The starting design is a nanobody that sits across strands of a PaaI family thioesterase from Coriobacteriia.

Target sequence: MREDATLEEVQKKFANDHFASDVVGVRIVEASKGHAICELDVEDRLRNEKGGIMGGAIFTLADFAIVAASAIGQEASVSVNINIEFMSATKGDKLIAEASVDKEGRHLAFYNCFVKDSLGRPIARVTATVMHVA

Starting design: EVQLVESGGGLVQPGGSLRLSCTTSTSGVIIFQNGWYRQAPGKQRELVASINRHGTTRYADSMKGRFTISRDNARNTVFLEMNNLTTEDTAVYYCNALARPGDPLVDYYWGQGTQVTVSS

Co-folded model of the target and the binder:
């Protein structure tokens, strides 16, 4: 994707990820080379049998943010490793994920992503290794 | 520090209109998104509308067509035009901002709320 892609262009491209966009409901709020912010409304359909938000939904939110951030200014990339640590239960009515590049190399990039709820609770922290394949 | 001040609430008759305003007091902080929410007695706070810094809007399905969100970037002010109001619209209306005020992590910041009452 072009380094100067607009938010609208990024949103249009990633709307084709129907699992993240439509099934989970992740929205891109901000995206630029090496940085993205995504959000997700907390809804009952995302809850597990214990009433907590499914870990997979939180993972999808964070992954979507990392993918959006790492695609800008790159022809093609794949995630090699993603690690997630769930720190707190979600209490707020929204989740936000902010992905940032820690290091951009020629072939590998290293990302972090931090997930909070709308009450400021630290929900999850994520690290990822992304490989530039082109 | 991010502070938000709502204004424009009050008492209005059914079928009436109100314009809510929310001014964000910042010191060079980037505001990524603003939203209007409402909370009626005994109910959960719910989204009414949001607008990001690029002008993209989102509305709750029940508000679409009656309510309009807009933003004046020069004044750091977001507006909610509410038309054809009914008693079901009676609630405290809150504005919020998604921002990063010098902290490396983005967060939500909330106003204190403004009461809207629709009654005869």
């Amino acid at each position: 994707m072009r380094e100067d892609a607009t938010l609208e262009e990024v949103q249009k491209k990633f709307a084709n990820d129907h699992f993240a966009s439509d099934v989970v409901g992740v929205r891109i709020v901000e995206a630029s080379k090496g940085h993205a912010i995504c959000e997700l409304d907390v809804e009952d359909r995302l809850r597990n049998e214990k009433g907590g938000i499914m870990g997979g939904a939180i993972f999808t939110l964070a992954d979507f943010a990392i993918v959006a951030a790492s695609a800008i200014g790159q022809e093609a990339s794949v995630s090699v490793n993603i690690n997630i640590e769930f720190m707190s239960a979600t209490k707020g009515d929204k989740l936000i994920a902010e992905a940032s590049v820690d290091k951009e190399g020629r072939h590998l990039a290293f990302y972090n992503c931090f997930v909070k709820d709308s009450l400021g609770r630290p929900i999850a922290r994520v690290t990822a290794t992304v490989m530039h394949v082109a | 520090e991010v502070q938000l001040v709502e204004s424009g609430g009050g008492l209005v008759q059914p079928g009436g209109s109100l314009r809510l305003s929310c001014t964000t007091s910042t010191s060079g902080v980037i505001i990524f998104q603003n939203g209007w929410y409402r909370q009626a007695p005994g109910k959960q706070r719910e989204l009414v509308a949001s607008i990001n810094r690029h002008g993209t809007t989102r509305y709750a399905d029940s508000m679409k067509g009656r309510f309009t969100i807009s933003r004046d970037n020069a004044r750091n002010t977001v507006f909610l035009e509410m038309n054809n109001l009914t008693t079901e619209d009676t609630a405290v209306y809150y504005c919020n901002a998604l921002a990063r005020p010098g902290d490396p992590l983005v967060d939500y910041y909330w106003g204190q709320g403004t009461q809207v009452t629709v009654s005869s």

Structures are computed rather than measured, as is every verdict on whether a replacement helps binding. Numbering is sequential along each chain, not by an antibody scheme.

The binder's Phe32 and Gln33 (CDR1) and Leu98, Val106 and Tyr108 (CDR3) cover a hydrophobic patch formed by the target's Val29, Ile37 and Ile96. Around it, binder Arg53, Arg58, Arg100 and Asp107 pair with target Glu30, Asp41, Glu98 and Lys116, respectively. This design is the first incumbent, the running best on which replacements are made.

## Design 1

With phenylalanine 32 to glycine and leucine 98 to methionine, predicted affinity falls sharply. In the incumbent, Phe32 rests on target Glu30 and Ile37, and Leu98 on Val29 and Ile96. Glycine removes the ring and methionine is more flexible, so both could loosen the packing, but no reliable pose emerges to show it.

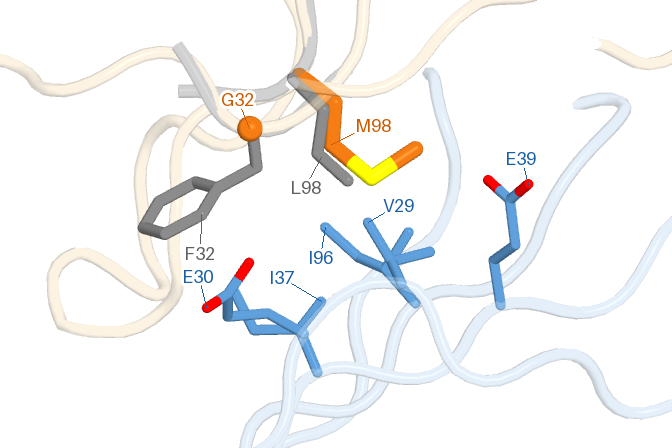
Leucine 98 to methionine and phenylalanine 32 to glycine, overlaid on the earlier pose near target Val29, Glu30, Ile37 and Ile96, with old side chains gray, new ones orange and target residues blue. Only one of the repeated predictions is pictured each time, with dashes for its possible hydrogen bonds; only those that persist from model to model count as bonds in the text.

## Design 2

Phenylalanine 32 to methionine with tyrosine 108 to leucine is far inferior by the score. Tyr108 hydrogen-bonds to target Glu39 while lying against Lys94, Ile96 and Ser118. Leucine cannot make that bond, and both positions lose an aromatic face. The new contacts are uncertain.

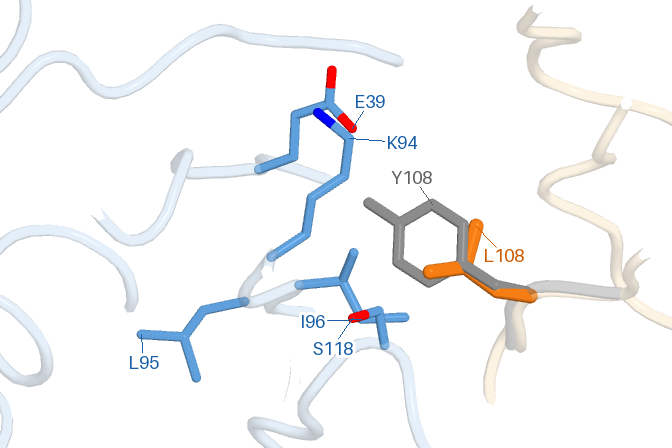
Tyrosine 108 to leucine, overlaid on the earlier pose near target Glu39, Lys94 and Ile96.

## Design 3

Arginine 58 to tyrosine and tyrosine 108 to aspartate lower predicted affinity steeply. Arg58, in CDR2, forms a salt bridge with target Asp41 that tyrosine cannot keep. Aspartate would put negative charge beside target Glu39, though without a dependable pose repulsion is only an inference.

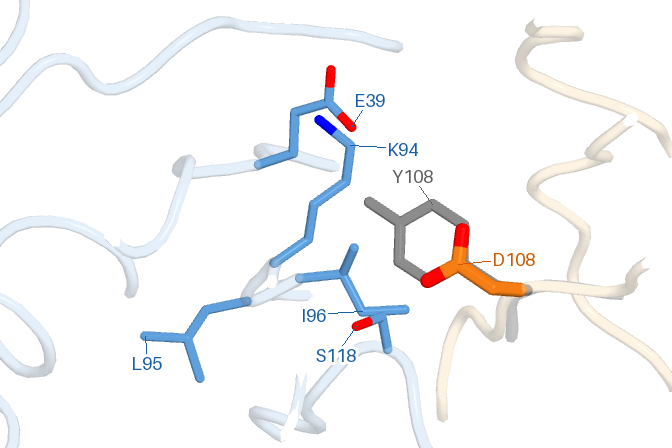
Tyrosine 108 to aspartate, overlaid on the earlier pose near target Glu39, Lys94 and Ile96.

## Design 4

Phenylalanine 32 to leucine with tyrosine 108 to phenylalanine is inferior by the score. Both stay hydrophobic, yet the binder's placement is unresolved. The lost hydroxyl that bonded to target Glu39 may matter, as may the smaller side chain over Ile37.

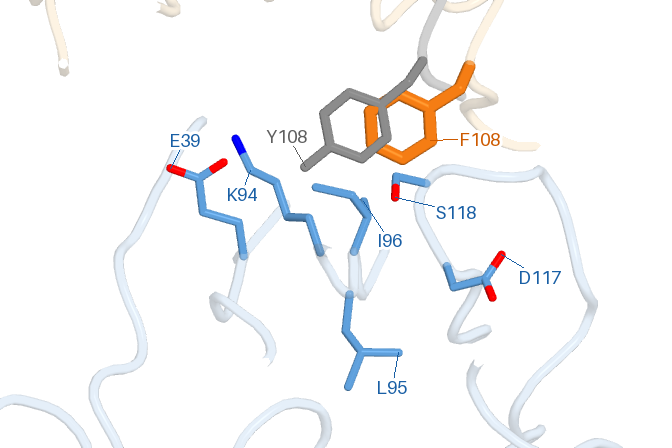
Tyrosine 108 to phenylalanine near target Glu39, Lys94 and Ile96.

## Design 5

After arginine 53 to histidine and valine 106 to phenylalanine, predicted affinity falls a long way. Histidine, shorter and mostly neutral, is a poor substitute in the salt bridge to target Glu30. Phenylalanine may crowd the spot where valine fits against Ile37 and Glu98. No trustworthy pose settles either point.

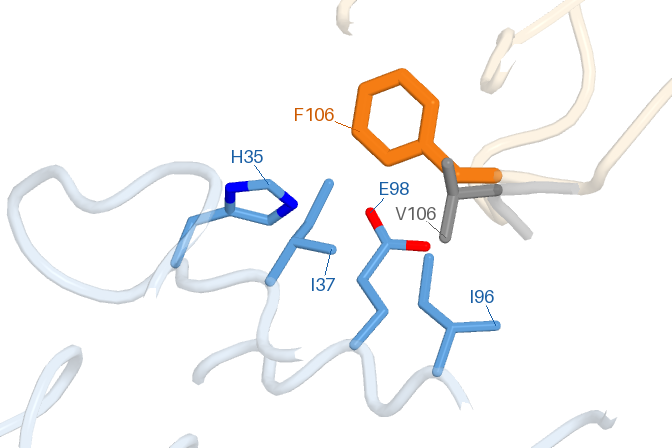
Valine 106 to phenylalanine near target Ile37, Ile96 and Glu98.

## Design 6

Leucine 98 to tryptophan with leucine 105 to valine scores far below the incumbent, and its pose is uncertain. Tryptophan may be too bulky for the space over target Val29 and Ile96. Valine shortens the CDR3 side chain that reaches target Phe114 and Lys116.

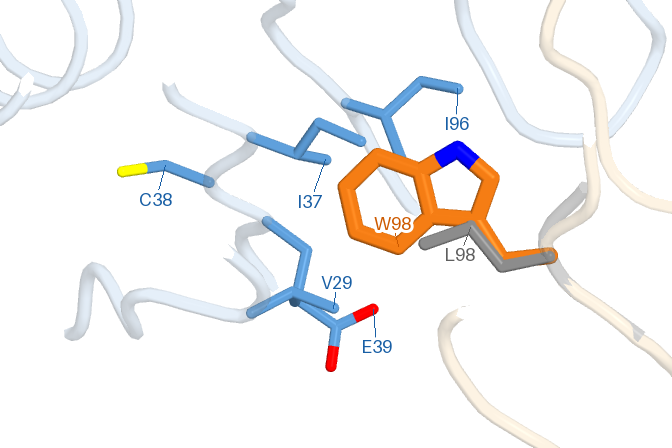
Leucine 98 to tryptophan, overlaid on the earlier pose near target Val29, Ile37 and Ile96.

## Design 7

Arginine 100 to glycine and valine 106 to isoleucine bring a large fall in predicted affinity. Glycine gives up arginine's hydrogen bond to target His35 and salt bridge to Glu98, and may slacken CDR3. Isoleucine adds just one carbon near Ile37. Glycine seems the likelier cause, but the pose is unreliable and neither replacement is isolated.

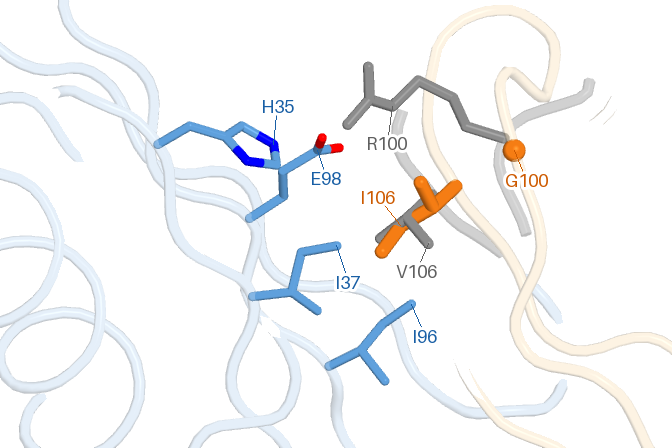
Valine 106 to isoleucine and arginine 100 to glycine near target His35, Ile37 and Glu98.

## Design 8

Glycine 28 to asparagine with threonine 57 to leucine is superior by the score and becomes the incumbent. Neither position, in CDR1 and CDR2 respectively, touches the target consistently before or after, so contacts do not explain the gain.

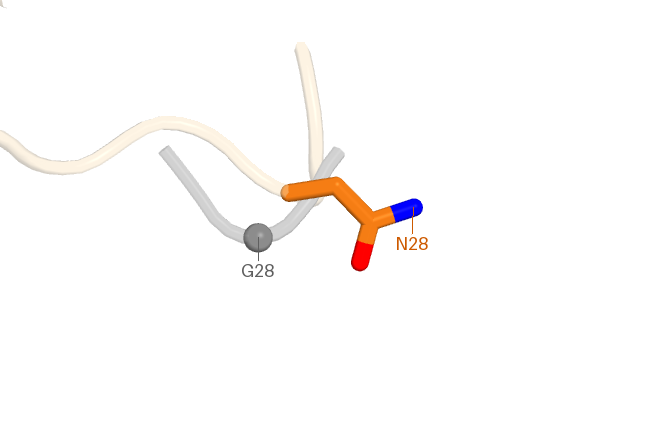
Glycine 28 to asparagine, with no target residue close enough to draw.

## Design 9

With arginine 100 to leucine and leucine 105 to isoleucine, predicted affinity falls heavily. The positive partner of target Glu98 is again gone, and isoleucine branches nearer the backbone, which may alter the fit on Phe114 and Lys116. The resulting contacts cannot be established.

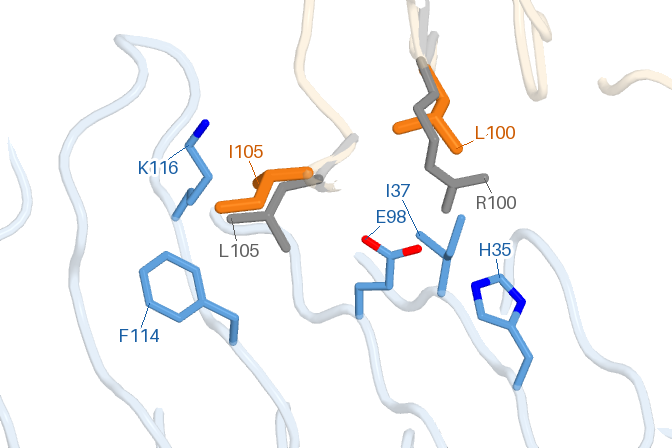
Leucine 105 to isoleucine and arginine 100 to leucine near target Glu98, Phe114 and Lys116.

## Design 10

Arginine 58 to tyrosine with aspartate 107 to asparagine is inferior by the score. Tyr58 still lies against target Arg27 and removes the like charge near Arg27 and Lys94, but loses the salt bridge to Asp41. Asn107 touches target Lys116 without a charge pair. Binder Asp103 now pairs with Lys116, and binder Trp110 hydrogen-bonds to the target's Ser118 backbone, apparently too little compensation.

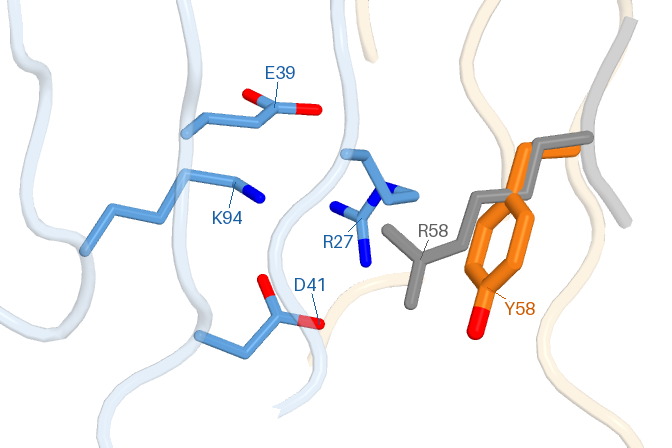
Arginine 58 to tyrosine near target Arg27, Asp41 and Lys94.

## Design 11

Valine 106 to aspartate and tyrosine 108 to phenylalanine send predicted affinity far down, with no dependable pose. The incumbent's Val106 contacts target Ile37, Ile96 and Glu98, a hydrophobic and acidic setting that should disfavor a carboxylate. Phenylalanine again cannot bond to Glu39.

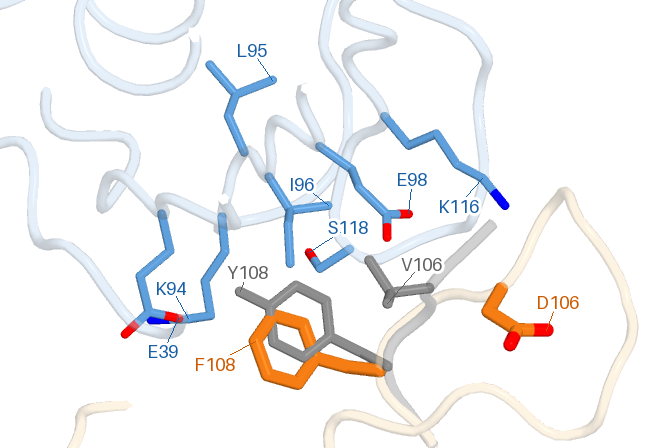
Tyrosine 108 to phenylalanine and valine 106 to aspartate, overlaid on the earlier pose near target Glu39, Ile96 and Glu98.

## Design 12

Leucine 98 to tyrosine with leucine 105 to tyrosine is much inferior by the score. The leucines rest on target Ile96 and on Phe114 and Lys116, respectively. Rigid rings with polar tips may fit these places poorly, although their positions remain unresolved.

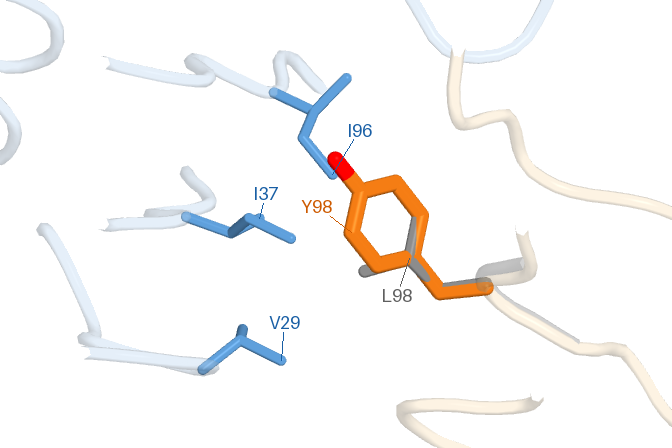
Leucine 98 to tyrosine, overlaid on the earlier pose near target Val29, Ile37 and Ile96.

## Design 13

For glutamine 33 to arginine with leucine 98 to phenylalanine, the fall in predicted affinity is large. Gln33 touches target Val29 and hydrogen-bonds to Glu39. Arginine complements that charge but may be too long, and phenylalanine may fit Ile96 less well than leucine. The pose is too uncertain to tell.

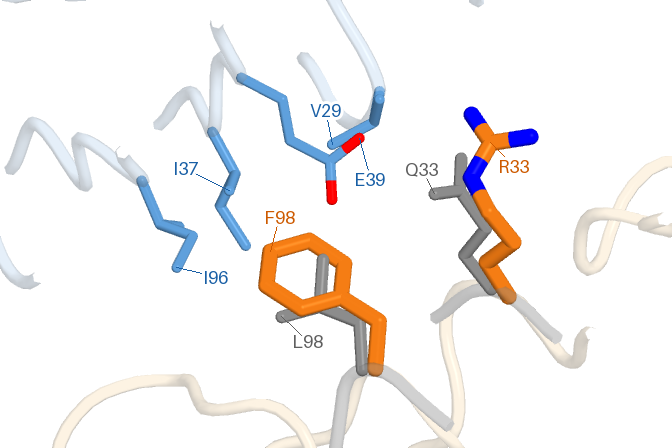
Leucine 98 to phenylalanine and glutamine 33 to arginine near target Val29, Glu39 and Ile96.

## Design 14

Glutamine 33 to threonine with arginine 58 to leucine leaves the design far inferior by the score, without a reliable placement. Threonine is probably too short to reach target Glu39, and leucine cannot pair with Asp41.

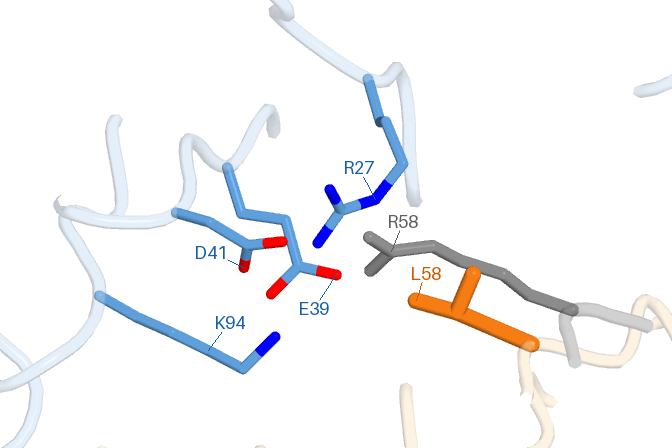
Arginine 58 to leucine near target Arg27, Asp41 and Lys94.

## Design 15

Valine 106 to asparagine and tyrosine 108 to leucine make predicted affinity fall sharply. The new contacts are unknown, but a polar amide should suit target Ile37 and Ile96 poorly even without a charge, and leucine forfeits the bond to Glu39.

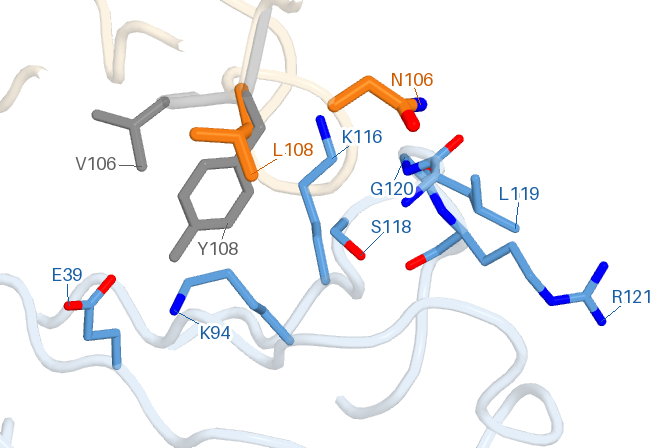
Tyrosine 108 to leucine and valine 106 to asparagine, overlaid on the earlier pose near target Glu39, Lys94 and Lys116.

## Design 16

With asparagine 52 to threonine and threonine 56 to serine, predicted affinity rises, and both join the incumbent. The old CDR2 residues only graze the target. Thr52 now settles against target Leu7 and Val29, a natural setting for its methyl group, while Ser56 hydrogen-bonds to Gln11 on the target's helix. Either or both may account for the gain.

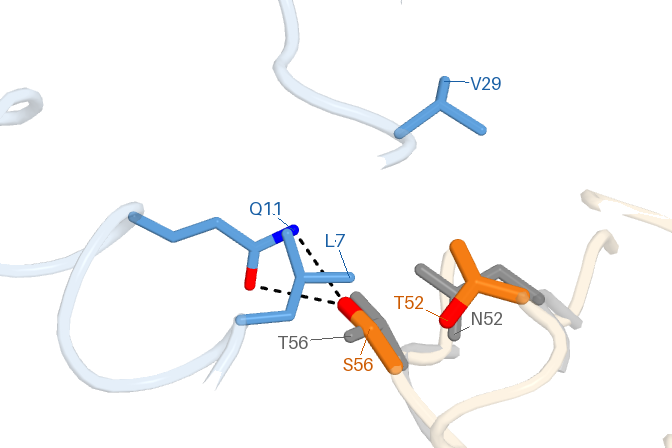
Asparagine 52 to threonine and threonine 56 to serine near target Leu7, Gln11 and Val29.

## Design 17

Proline 101 to lysine with valine 106 to isoleucine is superior by the score, and both are kept. Position 101 has no persistent target contact in either form. Ile106 retains valine's contacts with target Ile37 and Glu98 and adds Ile96, while its backbone hydrogen bond moves from Glu98 to Lys116. Fuller packing may help, though lysine could also reshape CDR3. Isoleucine's presence here points further toward Gly100 as the problem in design 7.

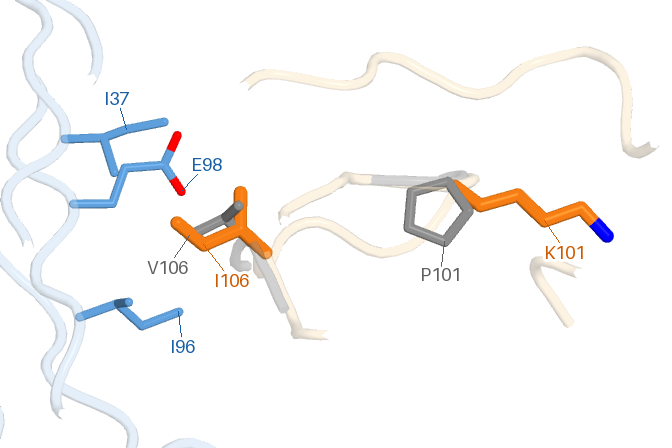
Valine 106 to isoleucine and proline 101 to lysine, with target Ile37, Ile96 and Glu98.

## What the predictions favor

Design 17 is the overall best, carrying Asn28, Thr52, Ser56, Leu57, Lys101 and Ile106. It is far superior to the start by the score, and its modelled interface is moderately confident.

Final design: EVQLVESGGGLVQPGGSLRLSCTTSTSNVIIFQNGWYRQAPGKQRELVASITRHGSLRYADSMKGRFTISRDNARNTVFLEMNNLTTEDTAVYYCNALARKGDPLIDYYWGQGTQVTVSS

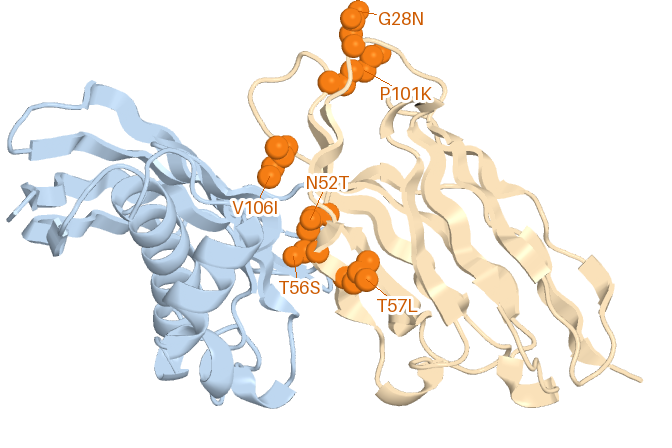
The final complex, with the target pale blue, the binder pale orange and side chains changed from the start as orange spheres.

The predictions favor hydrophobic cover for target Ile37 and Ile96 from binder Phe32, Leu98 and a branched aliphatic residue at 106, with Leu105 on target Phe114. Binder Gln33 and Tyr108 supply hydrogen bonds to target Glu39. The rim calls for complementary charges: arginines at binder positions 53, 58 and 100 for target Glu30, Asp41 and Glu98, and aspartate at 107 for Lys116. Small hydroxyl-bearing residues at binder positions 52 and 56 suit target Leu7, Val29 and Gln11.

The predictions disfavor removing those charges or the Tyr108 hydroxyl, losing the ring at 32, placing aromatics at 98, and putting polar or aromatic residues at 106. Because every replacement comes paired with another, these preferences are inferences rather than isolated effects.